# A nanobody against a Cro/CI family regulator

The binder covers a mostly helical face of a Cro/CI family transcriptional regulator from Undibacterium, along with a neighbouring loop.

Target sequence: MENLLDSKIIDKLGGTSAVAKIFDISPPSVSDWKKTGIPKARRMYLELKYPDLFSTTQPSDNCSLSPVVQ

Starting nanobody: DVQLVESGGGLVQAGGSLRLSCAASGFTFSNYFDYWGRQAPGKGREWVSGIIADTGRTAYASSVKGRFTISRDNAKNTLYLQMNNLKPEDTALYYCVKMKIDTSDEYSYGGAVDYWGQGTQVTVSS

Co-folded model of the target and the binder:
């Protein structure tokens, strides 16, 4: 179940309340994501902002990150 | 008073290129995630590419990686999508989104505020 991976990501970020603050949404909405998965656009933001949570040993998406260009 | 206006769409032959623009107004300093999505006729919305303004990091859907490039001009408050080697399957309404990211403890109370443009049509003929 891919929802377990997203649930673990939410927990690593500090739980539903912490993630709700990131996006300025209600905690129950984030709790629903543990069942349904993090919406694509919000997951892509988290992957870019917190790349260490999405190690190369967990290929969970078709998207790839670009390196930071200085 | 927040506006997103897309431009640069049109009709192009397969293999061609287009550059989409998304001009934003009413923003001065905001924590937003900028991204492009698209919706093909008879299909659901597809996330295409996004950029984090503060670090410049980018991500792409696998279907467009290597062909599309997202960029942002902070001085002009404008988001771009350079689309090269276009294919008929890229035909869609392309729209830009500013997804609100809030780093303060003061909630705006009860709602993510994502701002959406109306979209610009891209049609790729074979």
């Amino acid at each position: 179940m891919e929802n377990l991976l997203d649930s673990k990501i939410i927990d690593k970020l500090g739980g539903t309340s912490a993630v709700a603050k990131i996006f300025d949404i209600s905690p129950p909405s984030v709790s629903d994501w543990k069942k349904t998965g993090i919406p694509k656009a919000r997951r892509m933001y988290l992957e870019l902002k917190y790349p260490d949570l999405f190690s190369t040993t967990q290929p969970s998406d078709n998207c790839s990150l670009s390196p930071v260009v200085q | 008073d927040v506006q997103l206006v897309e431009s640069g769409g049109g009709l192009v032959q397969a293999g061609g290129s287009l550059r989409l623009s998304c001009a934003a107004s009413g923003f001065t300093f905001s924590n937003y995630f900028d991204y492009w999505g698209r919706q093909a006729p008879g299909k659901g919305r597809e996330w295409v590419s996004g950029i984090i303004a503060d670090t410049g990091r980018t991500a792409y859907a696998s279907s467009v990686k290597g062909r599309f490039t997202i960029s942002r001009d902070n001085a002009k408050n404008t988001l771009y999508l350079q689309m090269n080697n276009l294919k008929p399957e890229d035909t869609a309404l392309y729209y830009c989104v500013k997804m609100k990211i809030d780093t303060s403890d003061e909630y705006s109370y009860g709602g993510a505020v994502d701002y959406w443009g109306q979209g610009t049509q891209v049609t790729v003929s074979s």

Residues are numbered sequentially along each chain. The target's M44, Y45 and L48 form a hydrophobic patch under CDR1 and CDR2, while CDR3 reaches across F23 to the loop carrying D24. All structures and binding outcomes here are computed, and none is measured. Each variant is compared with the template, the best design so far.

## The hydrophobic patch and its rim

The first variant is T58A, at a CDR2 threonine that grazes target L48. The target is predicted to find it an essentially unchanged partner. Alanine grazes L48 too, suggesting that the threonine side chain adds little. The template stays.

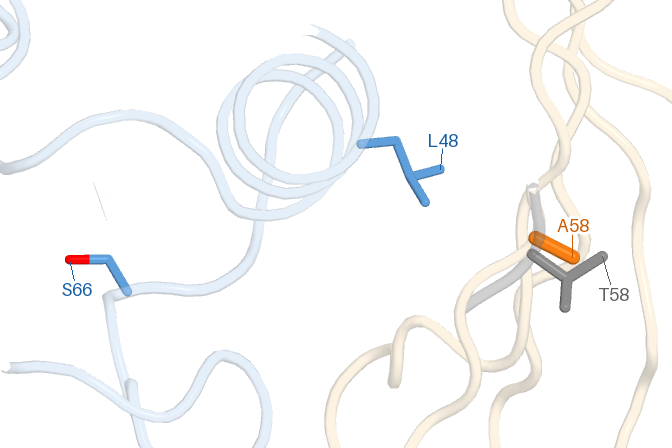
T58A beside target L48 and S66, with the old side chain gray, the new one orange and target residues blue. Only one of the repeated predictions is pictured each time, with dashes for its possible hydrogen bonds; the text goes by what most predictions agree on, which may be fewer bonds.

I52F replaces an isoleucine lying against target Y45, L48 and K49, while K100I removes a salt bridge to target D24. The predicted effect on affinity is severely detrimental. The complex cannot be modelled reliably; crowding, the lost charge or both could be responsible.

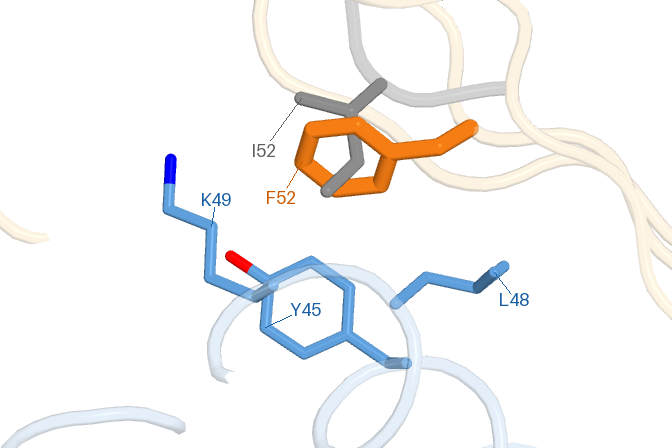
I52F with target Y45, L48 and K49.

M99W changes the CDR3 methionine nestled among target F23, A41, R42 and Y45. This form is predicted to perform far worse than the template. No convincing binding mode emerges, probably because a rigid indole cannot fit where a flexible chain does.

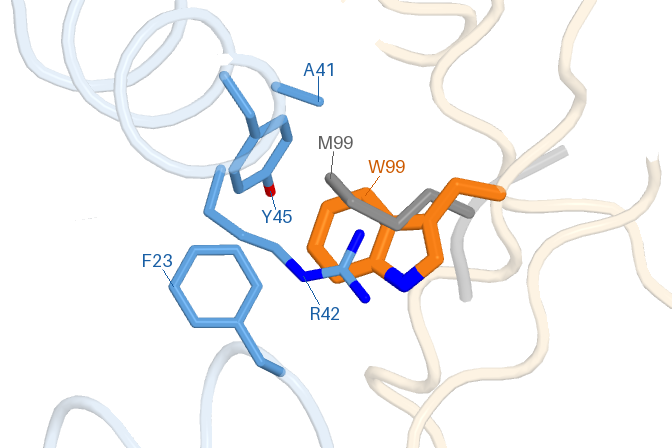
M99W with target F23, A41, R42 and Y45.

F33W enlarges the ring resting on target M44, Y45 and L48, and S108H replaces a serine hydrogen-bonded to target D24. With both built in, the target should see about the same partner, by prediction. Tryptophan trades L48 for A41, and histidine keeps the hydrogen bonds, though binder K100 loses its salt bridge. Neither edit is kept.

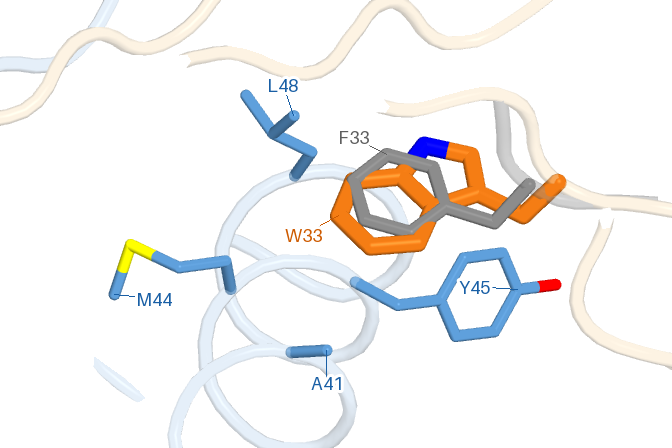
F33W with target A41, M44, Y45 and L48.

F33L and S108R revisit that ring on the patch and that serine at D24. The computed effect on affinity is strongly detrimental, and the binder's placement becomes uncertain. Leucine may underfill the patch, or arginine may be too long for its site.

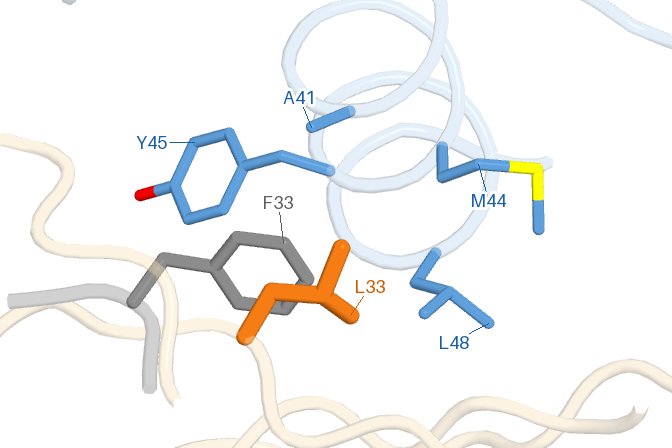
F33L with target A41, M44, Y45 and L48.

## CDR3 at the aspartate loop

A112G trims an alanine whose backbone hydrogen-bonds to that of target D24. The glycine form is predicted to outperform the template, and replaces it. Its backbone still bonds to D24, and the extra torsional freedom may let CDR3 settle more comfortably.

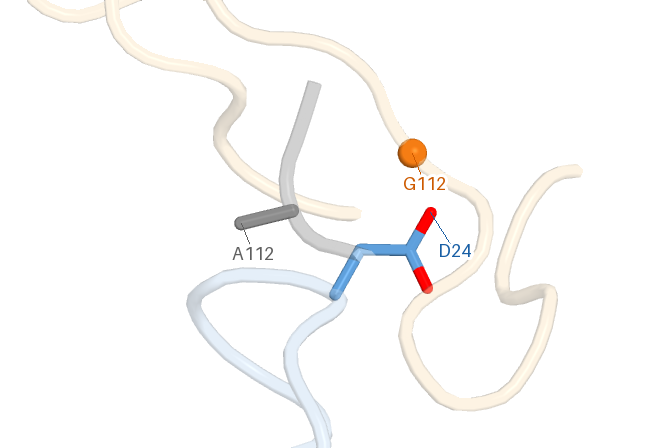
A112G at target D24, with the old binder laid onto the new pose.

A53P alters a CDR2 residue with no lasting target contact, and G111L a glycine that brushes target D24. With these edits, the target is expected to gain a tighter partner, and both are carried forward. Proline makes no steady contact and leucine still only brushes D24, so the contacts leave the gain unexplained.

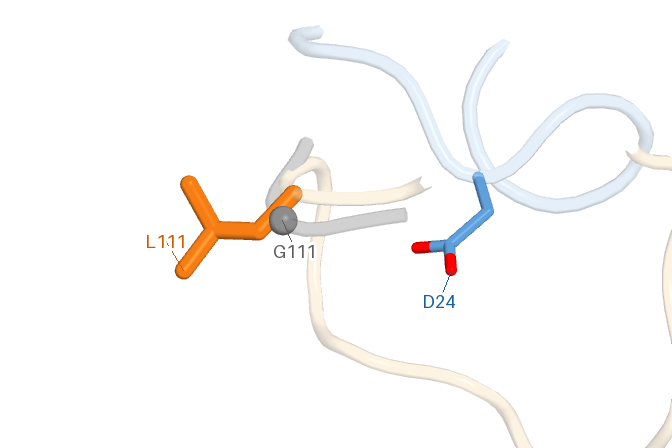
G111L beside target D24.

## Around the target's L48

F33Y adds a hydroxyl to the ring on target M44, Y45 and L48, while R57H replaces an arginine that leans on L48 and hydrogen-bonds to its backbone. The predicted effect on affinity is heavily detrimental. The binder shifts, tyrosine retains only Y45, and histidine loses the hydrogen bond. The hydroxyl may suit this greasy surface poorly, though it is not tested alone.

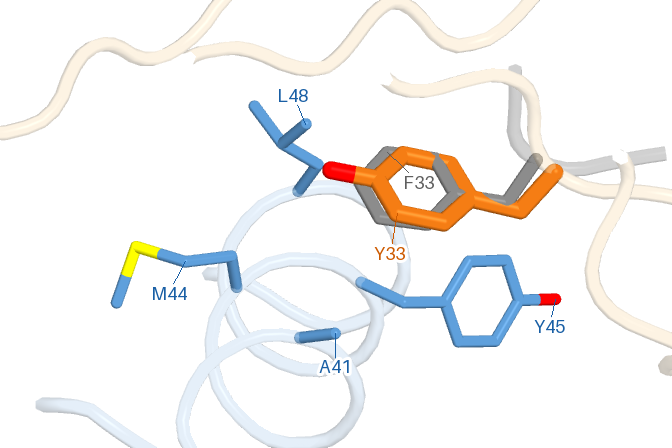
F33Y with target A41, M44, Y45 and L48, the old binder laid onto the new pose.

G50R puts a long, charged side chain on a glycine in slight contact with target L48. This form is predicted to fare far worse than the template. No dependable complex results, probably because arginine finds neither room nor a hospitable environment against the patch.

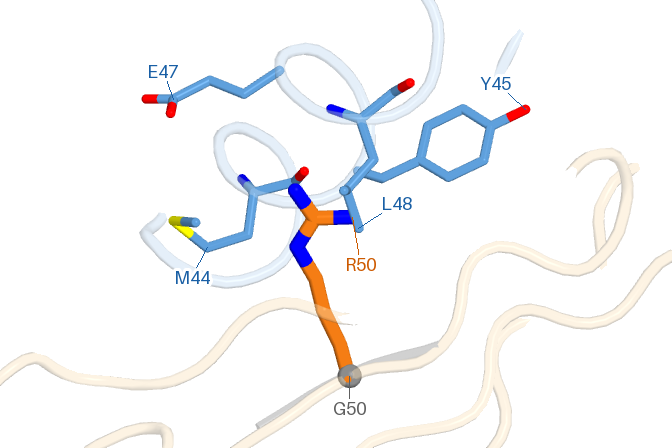
G50R near target M44, Y45, E47 and L48, laid onto the template's pose.

R57S shortens the arginine at target L48, and D114Q neutralises the aspartate paired with target R42. The target is predicted to find this a much looser partner. The binder moves, and both new residues only skim their former partners. Losing polar anchors on two sides of the patch is a plausible cause.

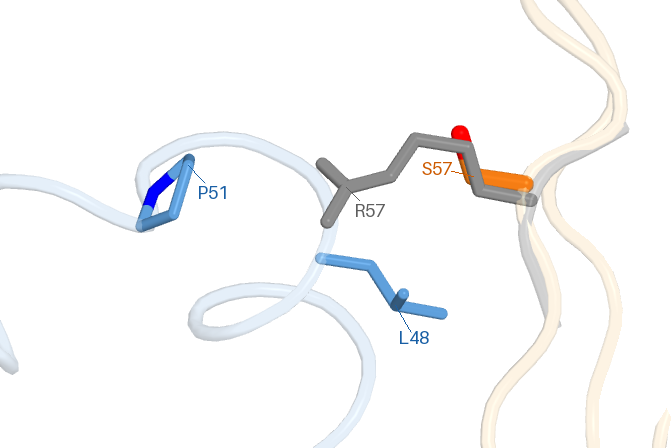
R57S with target L48 and P51.

## The two ends of the footprint

R57H again replaces the arginine at target L48, now with D102S, at an aspartate that contacts target K21 and shares a backbone hydrogen bond with I22. Little effect on affinity is expected, and the template stands. In a shifted pose, histidine meets target P67, while serine keeps the I22 bond and adds one to K21's backbone. The arginine thus seems dispensable here, perhaps because serine compensates.

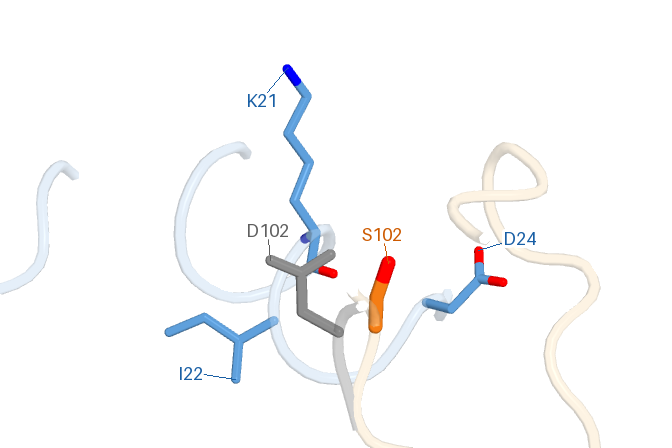
D102S with target K21, I22 and D24, the old binder laid onto the new pose.

R57K swaps the cation at target L48, and Y107S removes a ring lying on target K21 and D24. This form is modelled as performing worse than the template. Lysine misses the backbone bond, serine makes no lasting contact, and binder S108 and Y109 lose backbone bonds to D24. The ring may help seat CDR3, although either edit could be at fault.

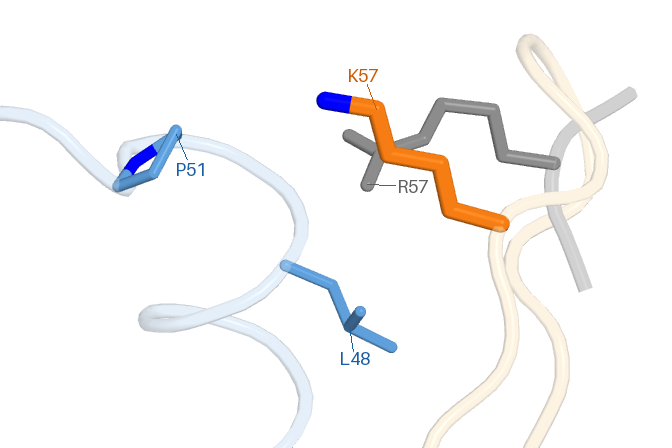
R57K with target L48 and P51.

D102N neutralises the aspartate at target K21 and I22, while Y107F strips the hydroxyl from the ring on K21 and D24. The target is predicted to gain a tighter partner, which becomes the template. Asparagine keeps the I22 bond, adds one to K21's backbone and rests against D24, which phenylalanine only grazes. Less repulsion from D24 is a plausible reason, but the edits are not separated.

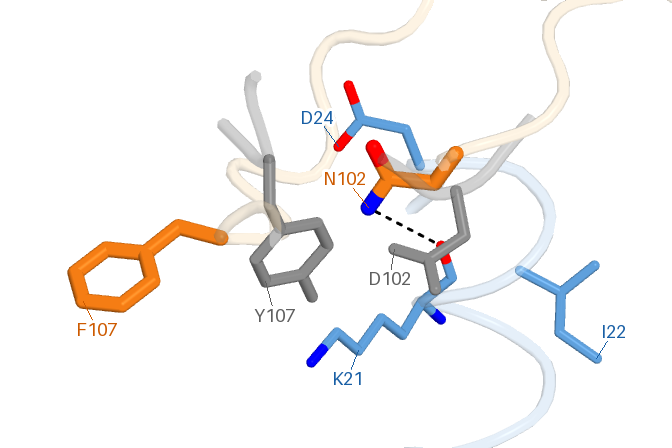
D102N and Y107F with target K21, I22 and D24.

## CDR3 and the helical face

G110E replaces a glycine whose backbone bonds to target D24, and D114G removes the salt bridge to target R42. The computed effect on affinity is sharply detrimental, with no trustworthy placement of the binder. A new carboxylate near D24 and a missing one at R42 could each spoil the charge match.

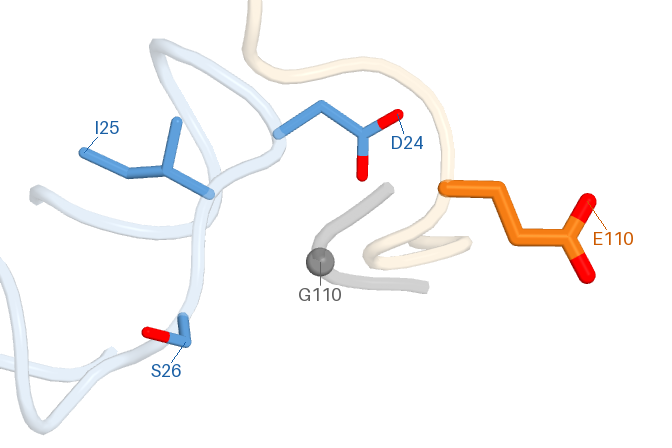
G110E near target D24, I25 and S26, laid onto the template's pose.

A59L enlarges an alanine on target L48, and I101Q makes the residue against target F23 and Y45 polar. This form is predicted to fall far below the template. Leucine adds target M44 but binder R57 no longer rests on L48; glutamine hydrogen-bonds to Y45 but gives up F23. The new contacts seem a poor exchange for the original hydrophobic fit.

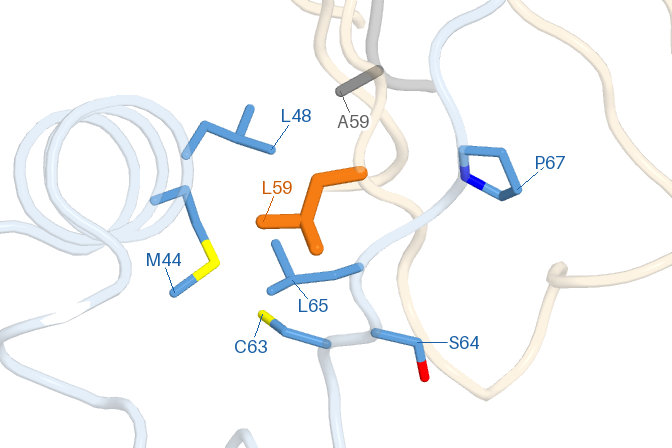
A59L with target M44, L48, L65 and P67.

T55D changes a CDR2 residue without steady target contact, and G110P the glycine backbone-bonded to target D24. The target is expected to find this a tighter partner, and both edits enter the template. Neither new residue holds a contact, and several backbone bonds to D24 disappear, but binder F107 now lies against target A20, K21 and P27. Proline may reshape CDR3 to seat that ring, though T55D could also contribute.

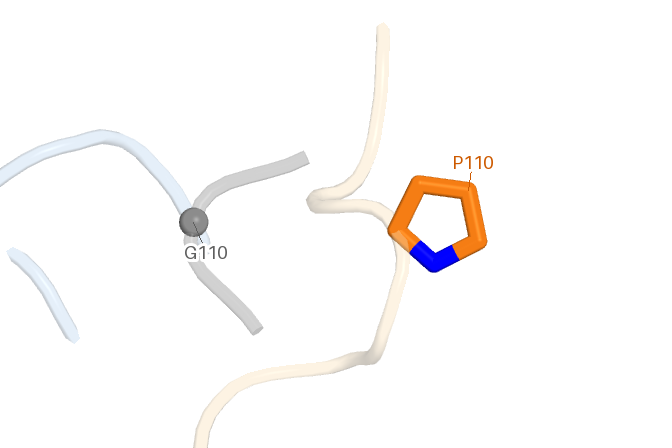
G110P, with the old binder laid onto the new pose and no target residue near enough to draw.

T58V alters the threonine grazing target L48, and M99L the methionine among target F23, A41, R42 and Y45. The predicted effect on affinity is detrimental, so the template remains. Valine gains a backbone bond to target S66, but leucine loses Y45 and CDR3 loses some contact with D24. Methionine's reach probably matters, although the edits come as a pair.

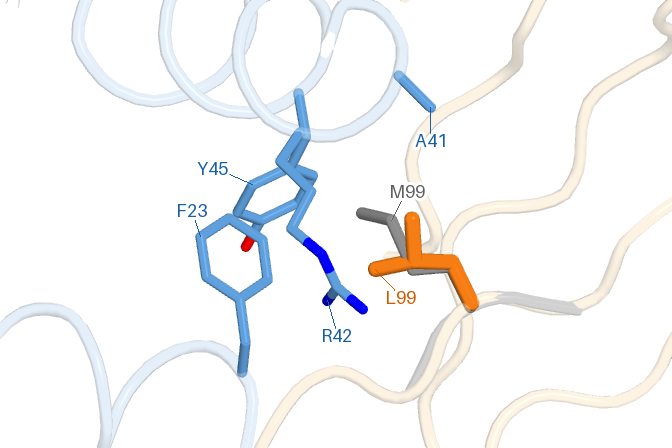
M99L with target F23, A41, R42 and Y45.

## What this target wants

The best design carries A53P, T55D, D102N, Y107F, G110P, G111L and A112G. Its interface is modelled confidently, and it is predicted to bind far better than the start.

Final sequence: DVQLVESGGGLVQAGGSLRLSCAASGFTFSNYFDYWGRQAPGKGREWVSGIIPDDGRTAYASSVKGRFTISRDNAKNTLYLQMNNLKPEDTALYYCVKMKINTSDEFSYPLGVDYWGQGTQVTVSS

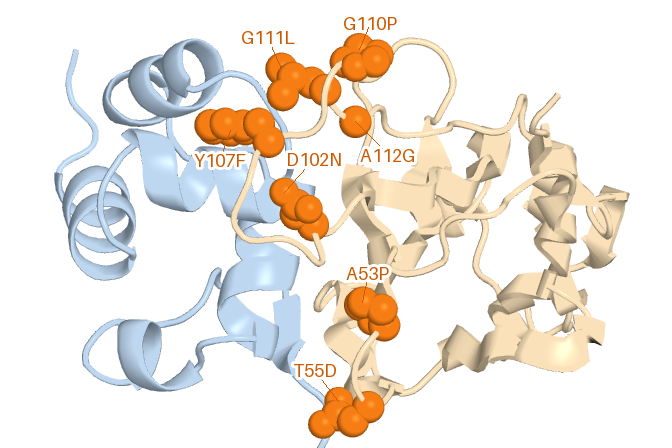
The final complex, target pale blue and binder pale orange, with side chains that differ from the start as orange spheres.

The predictions favor keeping a closely fitted hydrophobic core: binder F33, W47, I52 and A59 over the target's M44, Y45 and L48, and M99 and I101 over F23 and Y45. Position 33 appears to want a hydrophobic aromatic, and 99 a long, flexible chain. Around this core, binder K100, D114 and D54 pair with target D24, R42 and K49, while R57 bonds to L48's backbone.

The room for predicted gains lies mainly in CDR3 near the target's D24. The favored combination has a neutral hydrogen-bonding residue at 102, an aromatic at 107, proline at 110, leucine at 111 and glycine at 112.

The clearest things to avoid are arginine at 50 and tryptophan at 99. Paired edits also caution against polar groups at 33 or 101, extra negative charge near D24, and giving up the salt bridge to R42.